The target is an endolysin.

Target sequence: MNSKLKAILLAAGLSSAAITGAQLTDKWEGNSLSVYVDAVGVLTACRGHTSKDLKLDQIFTEQQCMEIFAKDIAKEDKQLLSLTAPVTLTHSEHAAYLSFLHWAGYGNFASSTLRKKLLAGDRVGACKELTQACSTNKQTGERVCNGWTYGTDLFGNKVRLNGLIKRRVEEQTICLSELMAGGITQ

Starting minibinder sequence: SRERKRIVLRALRRYIRNLNRDIDYPPEEHRRVIDKFLELFGQPRSQFEFKYEDGKAVDAKLRR

Here is the predicted structure of the unmutated complex.
Amino acid sequence: MNSKLKAILLAAGLSSAAITGAQLTDKWEGNSLSVYVDAVGVLTACRGHTSKDLKLDQIFTEQQCMEIFAKDIAKEDKQLLSLTAPVTLTHSEHAAYLSFLHWAGYGNFASSTLRKKLLAGDRVGACKELTQACSTNKQTGERVCNGWTYGTDLFGNKVRLNGLIKRRVEEQTICLSELMAGGITQ
Amino acid sequence: SRERKRIVLRALRRYIRNLNRDIDYPPEEHRRVIDKFLELFGQPRSQFEFKYEDGKAVDAKLRR
């Protein structure tokens, strides 16, 4: 993450944990000055920014992308803190969940088993949901515990995304890092 | 217009790369999602030439 973007995030008043989460998001989302269509058909620009107002011919400056990212992260950090209250997240949990929330969105996080486990005090189980969350295939009835690694394609079918598998593994590793190494037993 | 075709081509080429990186479609489904992309952006498949590897598109350009 470049120094100008870090300065913008600091000026927005983000905590060190939120800035770590933004660094993780920046790593996995990349940056695109033009609007593109992702593998599941969503108009996307900058560092994973999606909006119904995006146009396929739209071009952004790097400064515009940095400001958009800072605004998105600030909004998502407020959402994360609201969704996880009254739990005090470790630095590593905060960073990992902010990166996950940027991808998953408010609704998916709010209704998730991950959030339920976290609020119930099962912090390790909540981290593991990133790679191990279960869902049921509506067409076959099969229950699959492959974590948050699916998108919905242009025909409405669930498809597993290779990049999400790698991202969820890193987010889980970070999420667990202070819980396992710090001797926190909950 | 020609400009619209170029804009869609740019997006199509990137979409193909994203598909091939992220999703392991069989060739038939790969073709169908590309056709759906073209339908959504109002361009017939006949406007483009596709390069194939192992039965799946890996690149595209405007037909001359």

All structures and binding effects described here are predicted by computation, and none has been measured.

Step 1 mutates the binder's phenylalanine 37 to threonine. Phe37 sits in helix 2 and rests against Val37, in a strand of the target. The calculation strongly disfavors the mutation, and the starting design remains the incumbent. Thr37 no longer reaches the valine and only grazes target Leu154. A small, partly polar side chain probably cannot fill the hydrophobic space that the ring occupies.

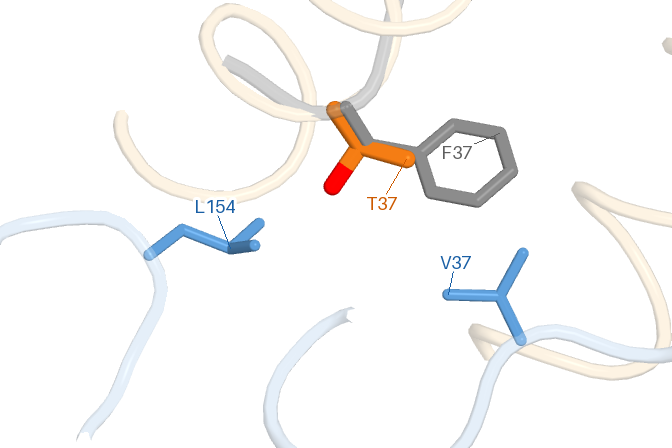
Binder phenylalanine 37 to threonine, with the old side chain in gray, the new one in orange, and target Val37 and Leu154 in blue. Dashes in these pictures mark polar contacts in a single prediction; the description keeps to bonds found in a majority of the models.

Step 2 changes valine 33 to alanine, also in binder helix 2, where the valine lies against Phe155 in a target loop. This is predicted to be advantageous, and the Ala33 design becomes the incumbent. The alanine makes only light contact with target Leu154 and Phe155, while binder Asp22 gains packing against target Ala39. A smaller side chain may let the binder settle more comfortably, and alanine suits helices better than valine does, though the contacts establish neither explanation.

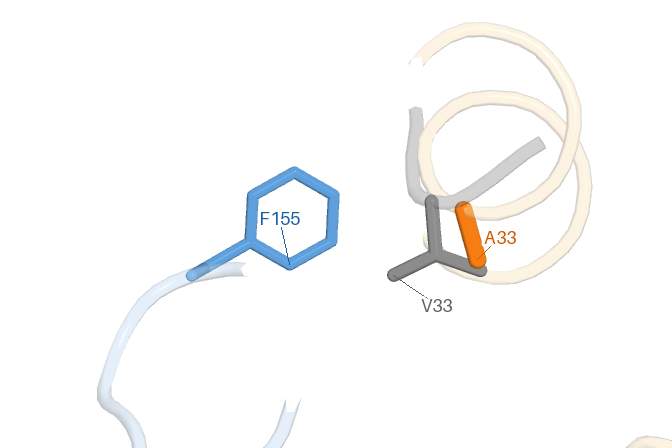
Valine 33 to alanine on the binder, beside target Phe155.

Step 3 takes tyrosine 15 to lysine. From binder helix 1, the tyrosine covers target Val37, Asp38 and Ala39. The mutation is predicted to be severely damaging and is dropped. The model cannot place this binder reliably, so there are no new contacts to interpret. A flexible, charged chain is presumably a poor substitute for a flat ring here, even with an aspartate nearby.

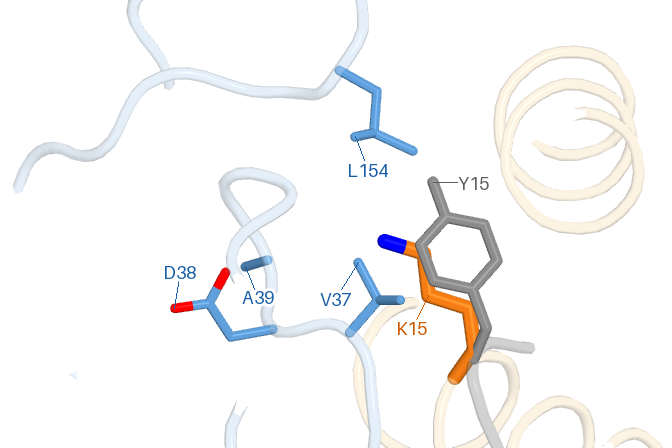
Tyrosine 15 to lysine on the binder, with target Val37, Asp38, Ala39 and Leu154.

Step 4 mutates leucine 19 to methionine, at a helix 1 position that just brushes target Ala39. The calculation finds little difference, so the incumbent keeps its leucine. Met19 touches the alanine just as lightly, and a new hydrogen bond from binder Asp22 to the backbone of target Gly163 brings no evident benefit. This marginal contact seems to accept either hydrophobic side chain.

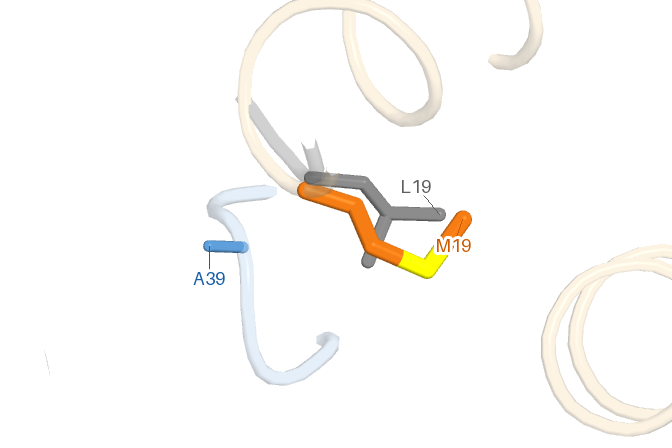
Leucine 19 to methionine on the binder, near target Ala39.

Step 5 changes arginine 14 to asparagine. This helix 1 arginine forms a hydrogen bond with target Ser32 and lies against target Tyr36. The mutation is heavily disfavored by the calculation, and Arg14 stays. Asn14 still contacts the tyrosine but loses the bond to the serine. Asparagine can make hydrogen bonds too, but it is probably too short to span this distance.

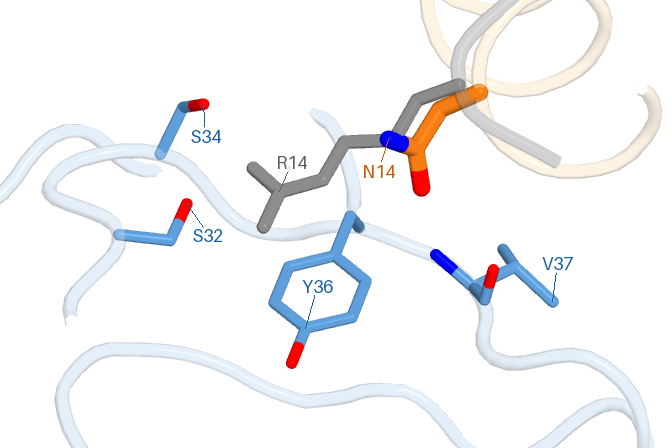
Arginine 14 to asparagine on the binder, with target Ser32, Ser34, Tyr36 and Val37.

Step 6 mutates isoleucine 23 to valine, in the binder loop after helix 1. The isoleucine nestles among target Ala39, Val159 and Leu161. The predicted damage is large, and the incumbent stands. Of those partners, Val23 retains only Val159, a loss that new packing between binder Leu40 and target Leu154 does not offset. Valine is just one carbon smaller, which suggests that this hydrophobic patch needs the full reach of isoleucine.

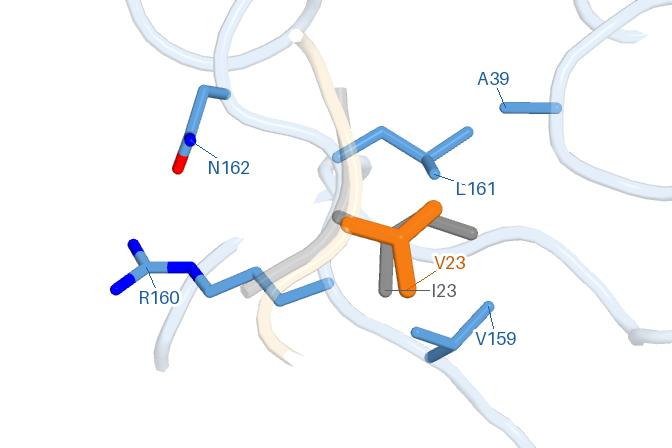
Isoleucine 23 to valine on the binder, with target Ala39, Val159, Arg160, Leu161 and Asn162.

Step 7 changes tyrosine 15 to arginine, replacing the binder ring that lies across target Val37, Asp38 and Ala39. The calculation disfavors this by a wide margin, so Tyr15 is kept. As with lysine, no trustworthy binding arrangement emerges. The two results suggest that a long, positively charged side chain cannot stand in for aromatic packing on this stretch.

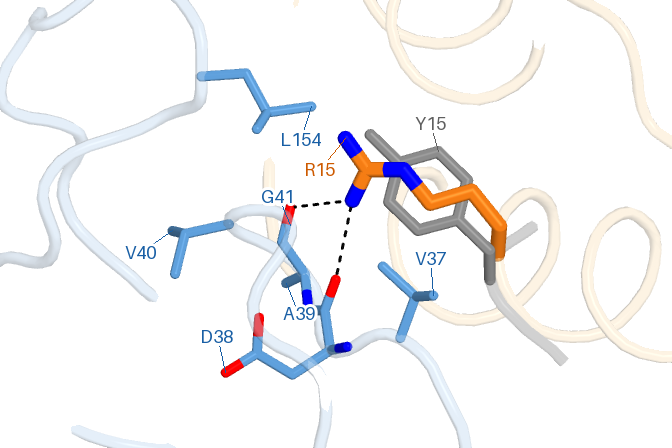
Tyrosine 15 to arginine on the binder, with target Val37, Asp38, Ala39, Val40, Gly41 and Leu154.

Step 8 takes phenylalanine 37 to asparagine, at the helix 2 position that leans on target Val37. This is predicted to be highly damaging and is not carried forward. Asn37 only skims target Val37 and Leu154, and the effects spread. Binder Ile7 and Ala11 lose their packing with target Leu56, and binder Arg14 loses its bond to target Ser32. Meanwhile, binder Tyr15 picks up target Leu154, and binder Asp22 reaches target Leu161 and the Gly163 backbone. As with threonine, missing hydrophobic bulk is the likely cause, and here helix 1 appears to shift as well.

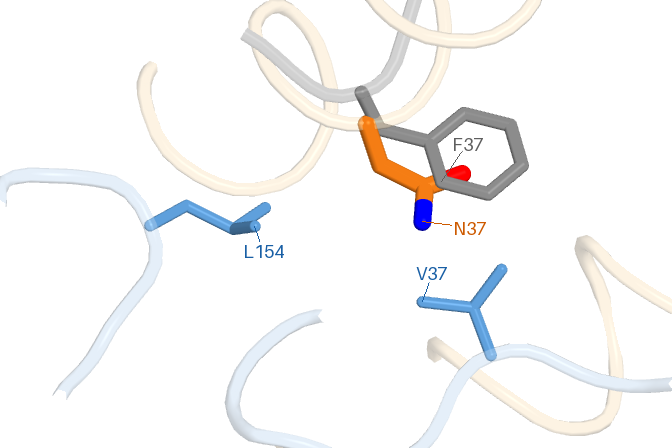
Phenylalanine 37 to asparagine on the binder, with target Val37 and Leu154.

Step 9 mutates aspartate 22 to glutamate, at the end of binder helix 1. The aspartate packs against target Ala39, and its backbone forms a hydrogen bond with the backbone of target Asn162. The calculation favors the mutation, and the new incumbent carries both Ala33 and Glu22. Glutamate preserves the existing contacts and adds side-chain hydrogen bonds to the backbone of Asn162 and Gly163, where a target helix begins. The extra methylene probably gives it the reach to meet these backbone groups comfortably.

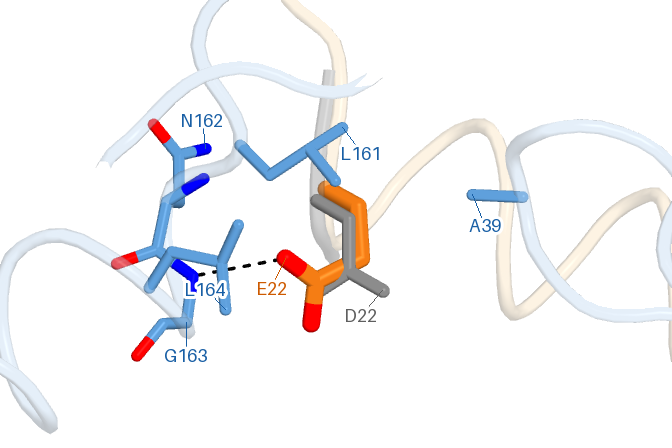
Aspartate 22 to glutamate on the binder, with target Ala39, Leu161, Asn162, Gly163 and Leu164.

Step 10 changes asparagine 18 to leucine. The helix 1 asparagine forms a hydrogen bond with the backbone of target Val37 and contacts target Ala39. The mutation is predicted to be tolerated, with no clear gain, so Asn18 remains. Leu18 gives up the hydrogen bond and packs against target Tyr36, Asp38 and Ala39. Broader packing appears to make up for the lost polar contact.

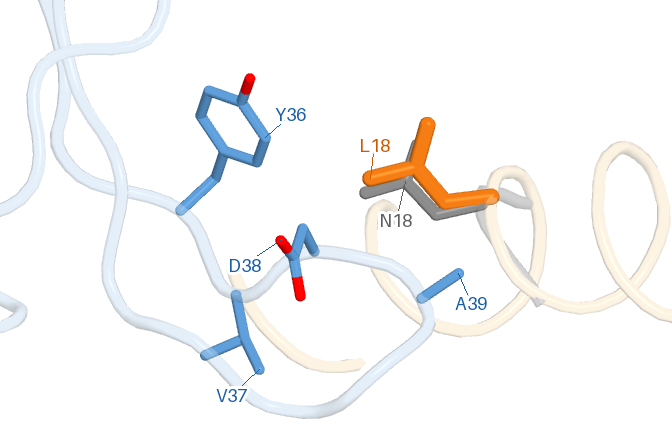
Asparagine 18 to leucine on the binder, with target Tyr36, Val37, Asp38 and Ala39.

Step 11 takes glutamate 22 to arginine. The binder's glutamate touches target Ala39 and bonds to the backbone of target Asn162 and Gly163. The calculation is essentially indifferent, and the incumbent keeps Glu22. Arg22 retains the Ala39 packing and both its backbone and side-chain bonds to Asn162, but loses Gly163. Binder Asp24 also gains a hydrogen bond to Asn162, which may compensate. Since opposite charges fare alike and the shorter aspartate does less well, length and hydrogen bonding seem to matter more here than charge.

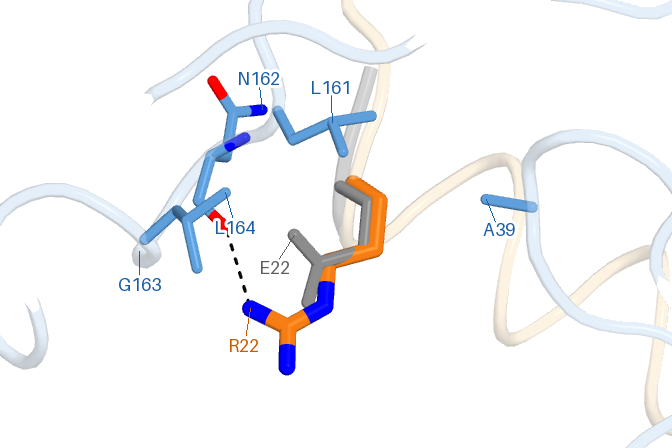
Glutamate 22 to arginine on the binder, with target Ala39, Leu161, Asn162, Gly163 and Leu164.

Step 12 mutates tyrosine 25 to lysine. From the binder loop, the tyrosine both packs against target Asp153 and forms a hydrogen bond with it. This mutation is disfavored by the calculation, and Tyr25 stays. Lys25 makes a salt bridge with the same aspartate, but the packing is gone. A charge pair on a flexible side chain is apparently worth less here than a rigid ring that supplies both surface contact and a hydroxyl.

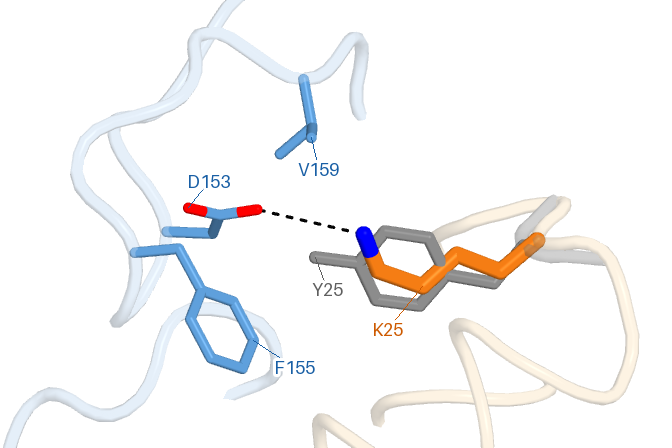
Tyrosine 25 to lysine on the binder, with target Asp153, Phe155 and Val159.

Step 13 changes glutamate 29 to glutamine, at a helix 2 position in faint contact with target Phe155. The predicted effect is neutral, leaving the incumbent unchanged. Gln29 packs more fully against the ring, yet neither that nor the removal of the charge seems to count for much, probably because the position is peripheral.

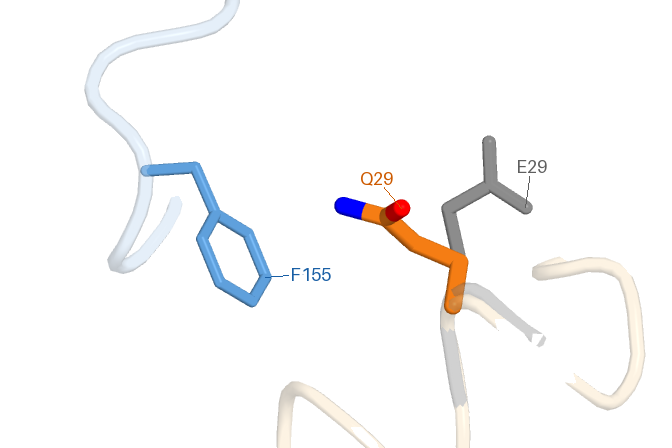
Glutamate 29 to glutamine on the binder, beside target Phe155.

Step 14 takes glutamate 29 to serine, again replacing the binder side chain that grazes target Phe155. This is predicted to be tolerated without improving the design, and Glu29 is retained. Ser29 has only a marginal contact with the phenylalanine, and binder Lys36 stops packing against that ring. With glutamate, glutamine and serine all comparable, position 29 appears to contribute little.

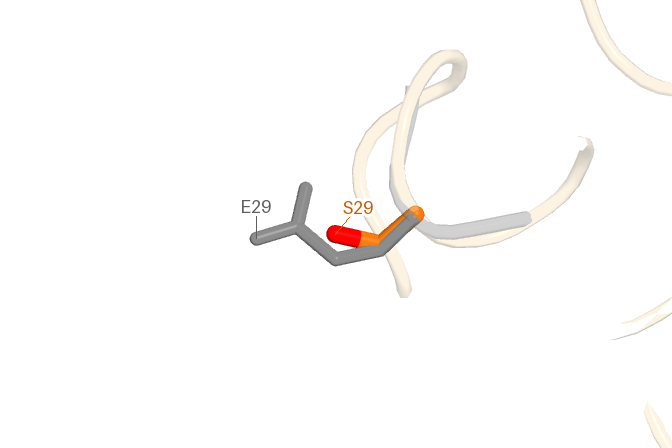
Glutamate 29 to serine on the binder, with no target residue near enough to be drawn.

Step 15 mutates tyrosine 15 to phenylalanine, at the helix 1 position covering target Val37, Asp38 and Ala39. The calculation sees no appreciable change, so the incumbent keeps Tyr15. Phe15 preserves all of that packing and also reaches target Leu154. Set beside the lysine and arginine results, this suggests that the ring is what matters and the hydroxyl is dispensable.

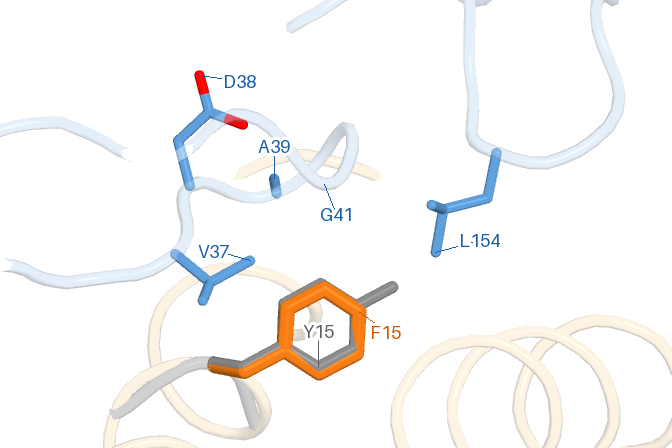
Tyrosine 15 to phenylalanine on the binder, with target Val37, Asp38, Ala39, Gly41 and Leu154.

The best design overall carries two mutations, valine 33 to alanine and aspartate 22 to glutamate. The calculation strongly favors it over the starting design and models its interface with confidence.

Final sequence: SRERKRIVLRALRRYIRNLNREIDYPPEEHRRAIDKFLELFGQPRSQFEFKYEDGKAVDAKLRR

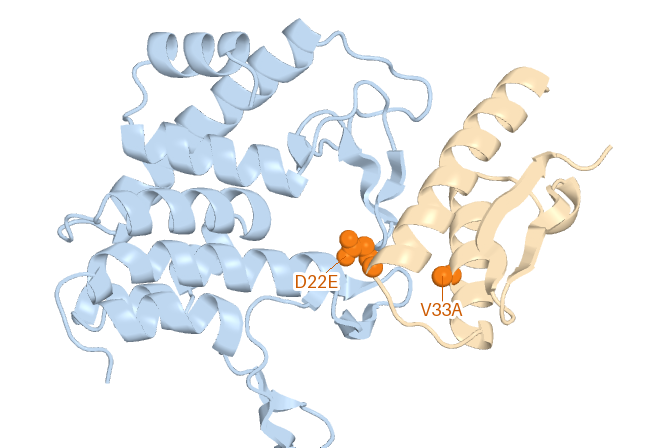
The final complex, with the target in pale blue, the binder in pale orange, and the side chains that differ from the start as orange spheres.

Against this target, the predictions favor well-fitted hydrophobic contacts around Val37 and Ala39. On the binder, that means an aromatic ring at position 15, phenylalanine at 37, and isoleucine at 23 to bridge target Ala39, Val159 and Leu161. Binder Ile7, Ala11 and Phe41 also contact target Leu56, though they are untested. Beside target Phe155, the smaller alanine is preferred to valine at binder position 33.

The favored polar contacts come from binder side chains with enough reach: Arg14 to target Ser32, Tyr25 to target Asp153, and glutamate or arginine at position 22 to the target backbone around Asn162. Binder positions 18, 19 and 29 accept the alternatives tried. The predictions argue against positive charge at position 15, small polar residues at 37, shortening the side chain at 14 or 23, and trading the tyrosine at 25 for a lysine salt bridge.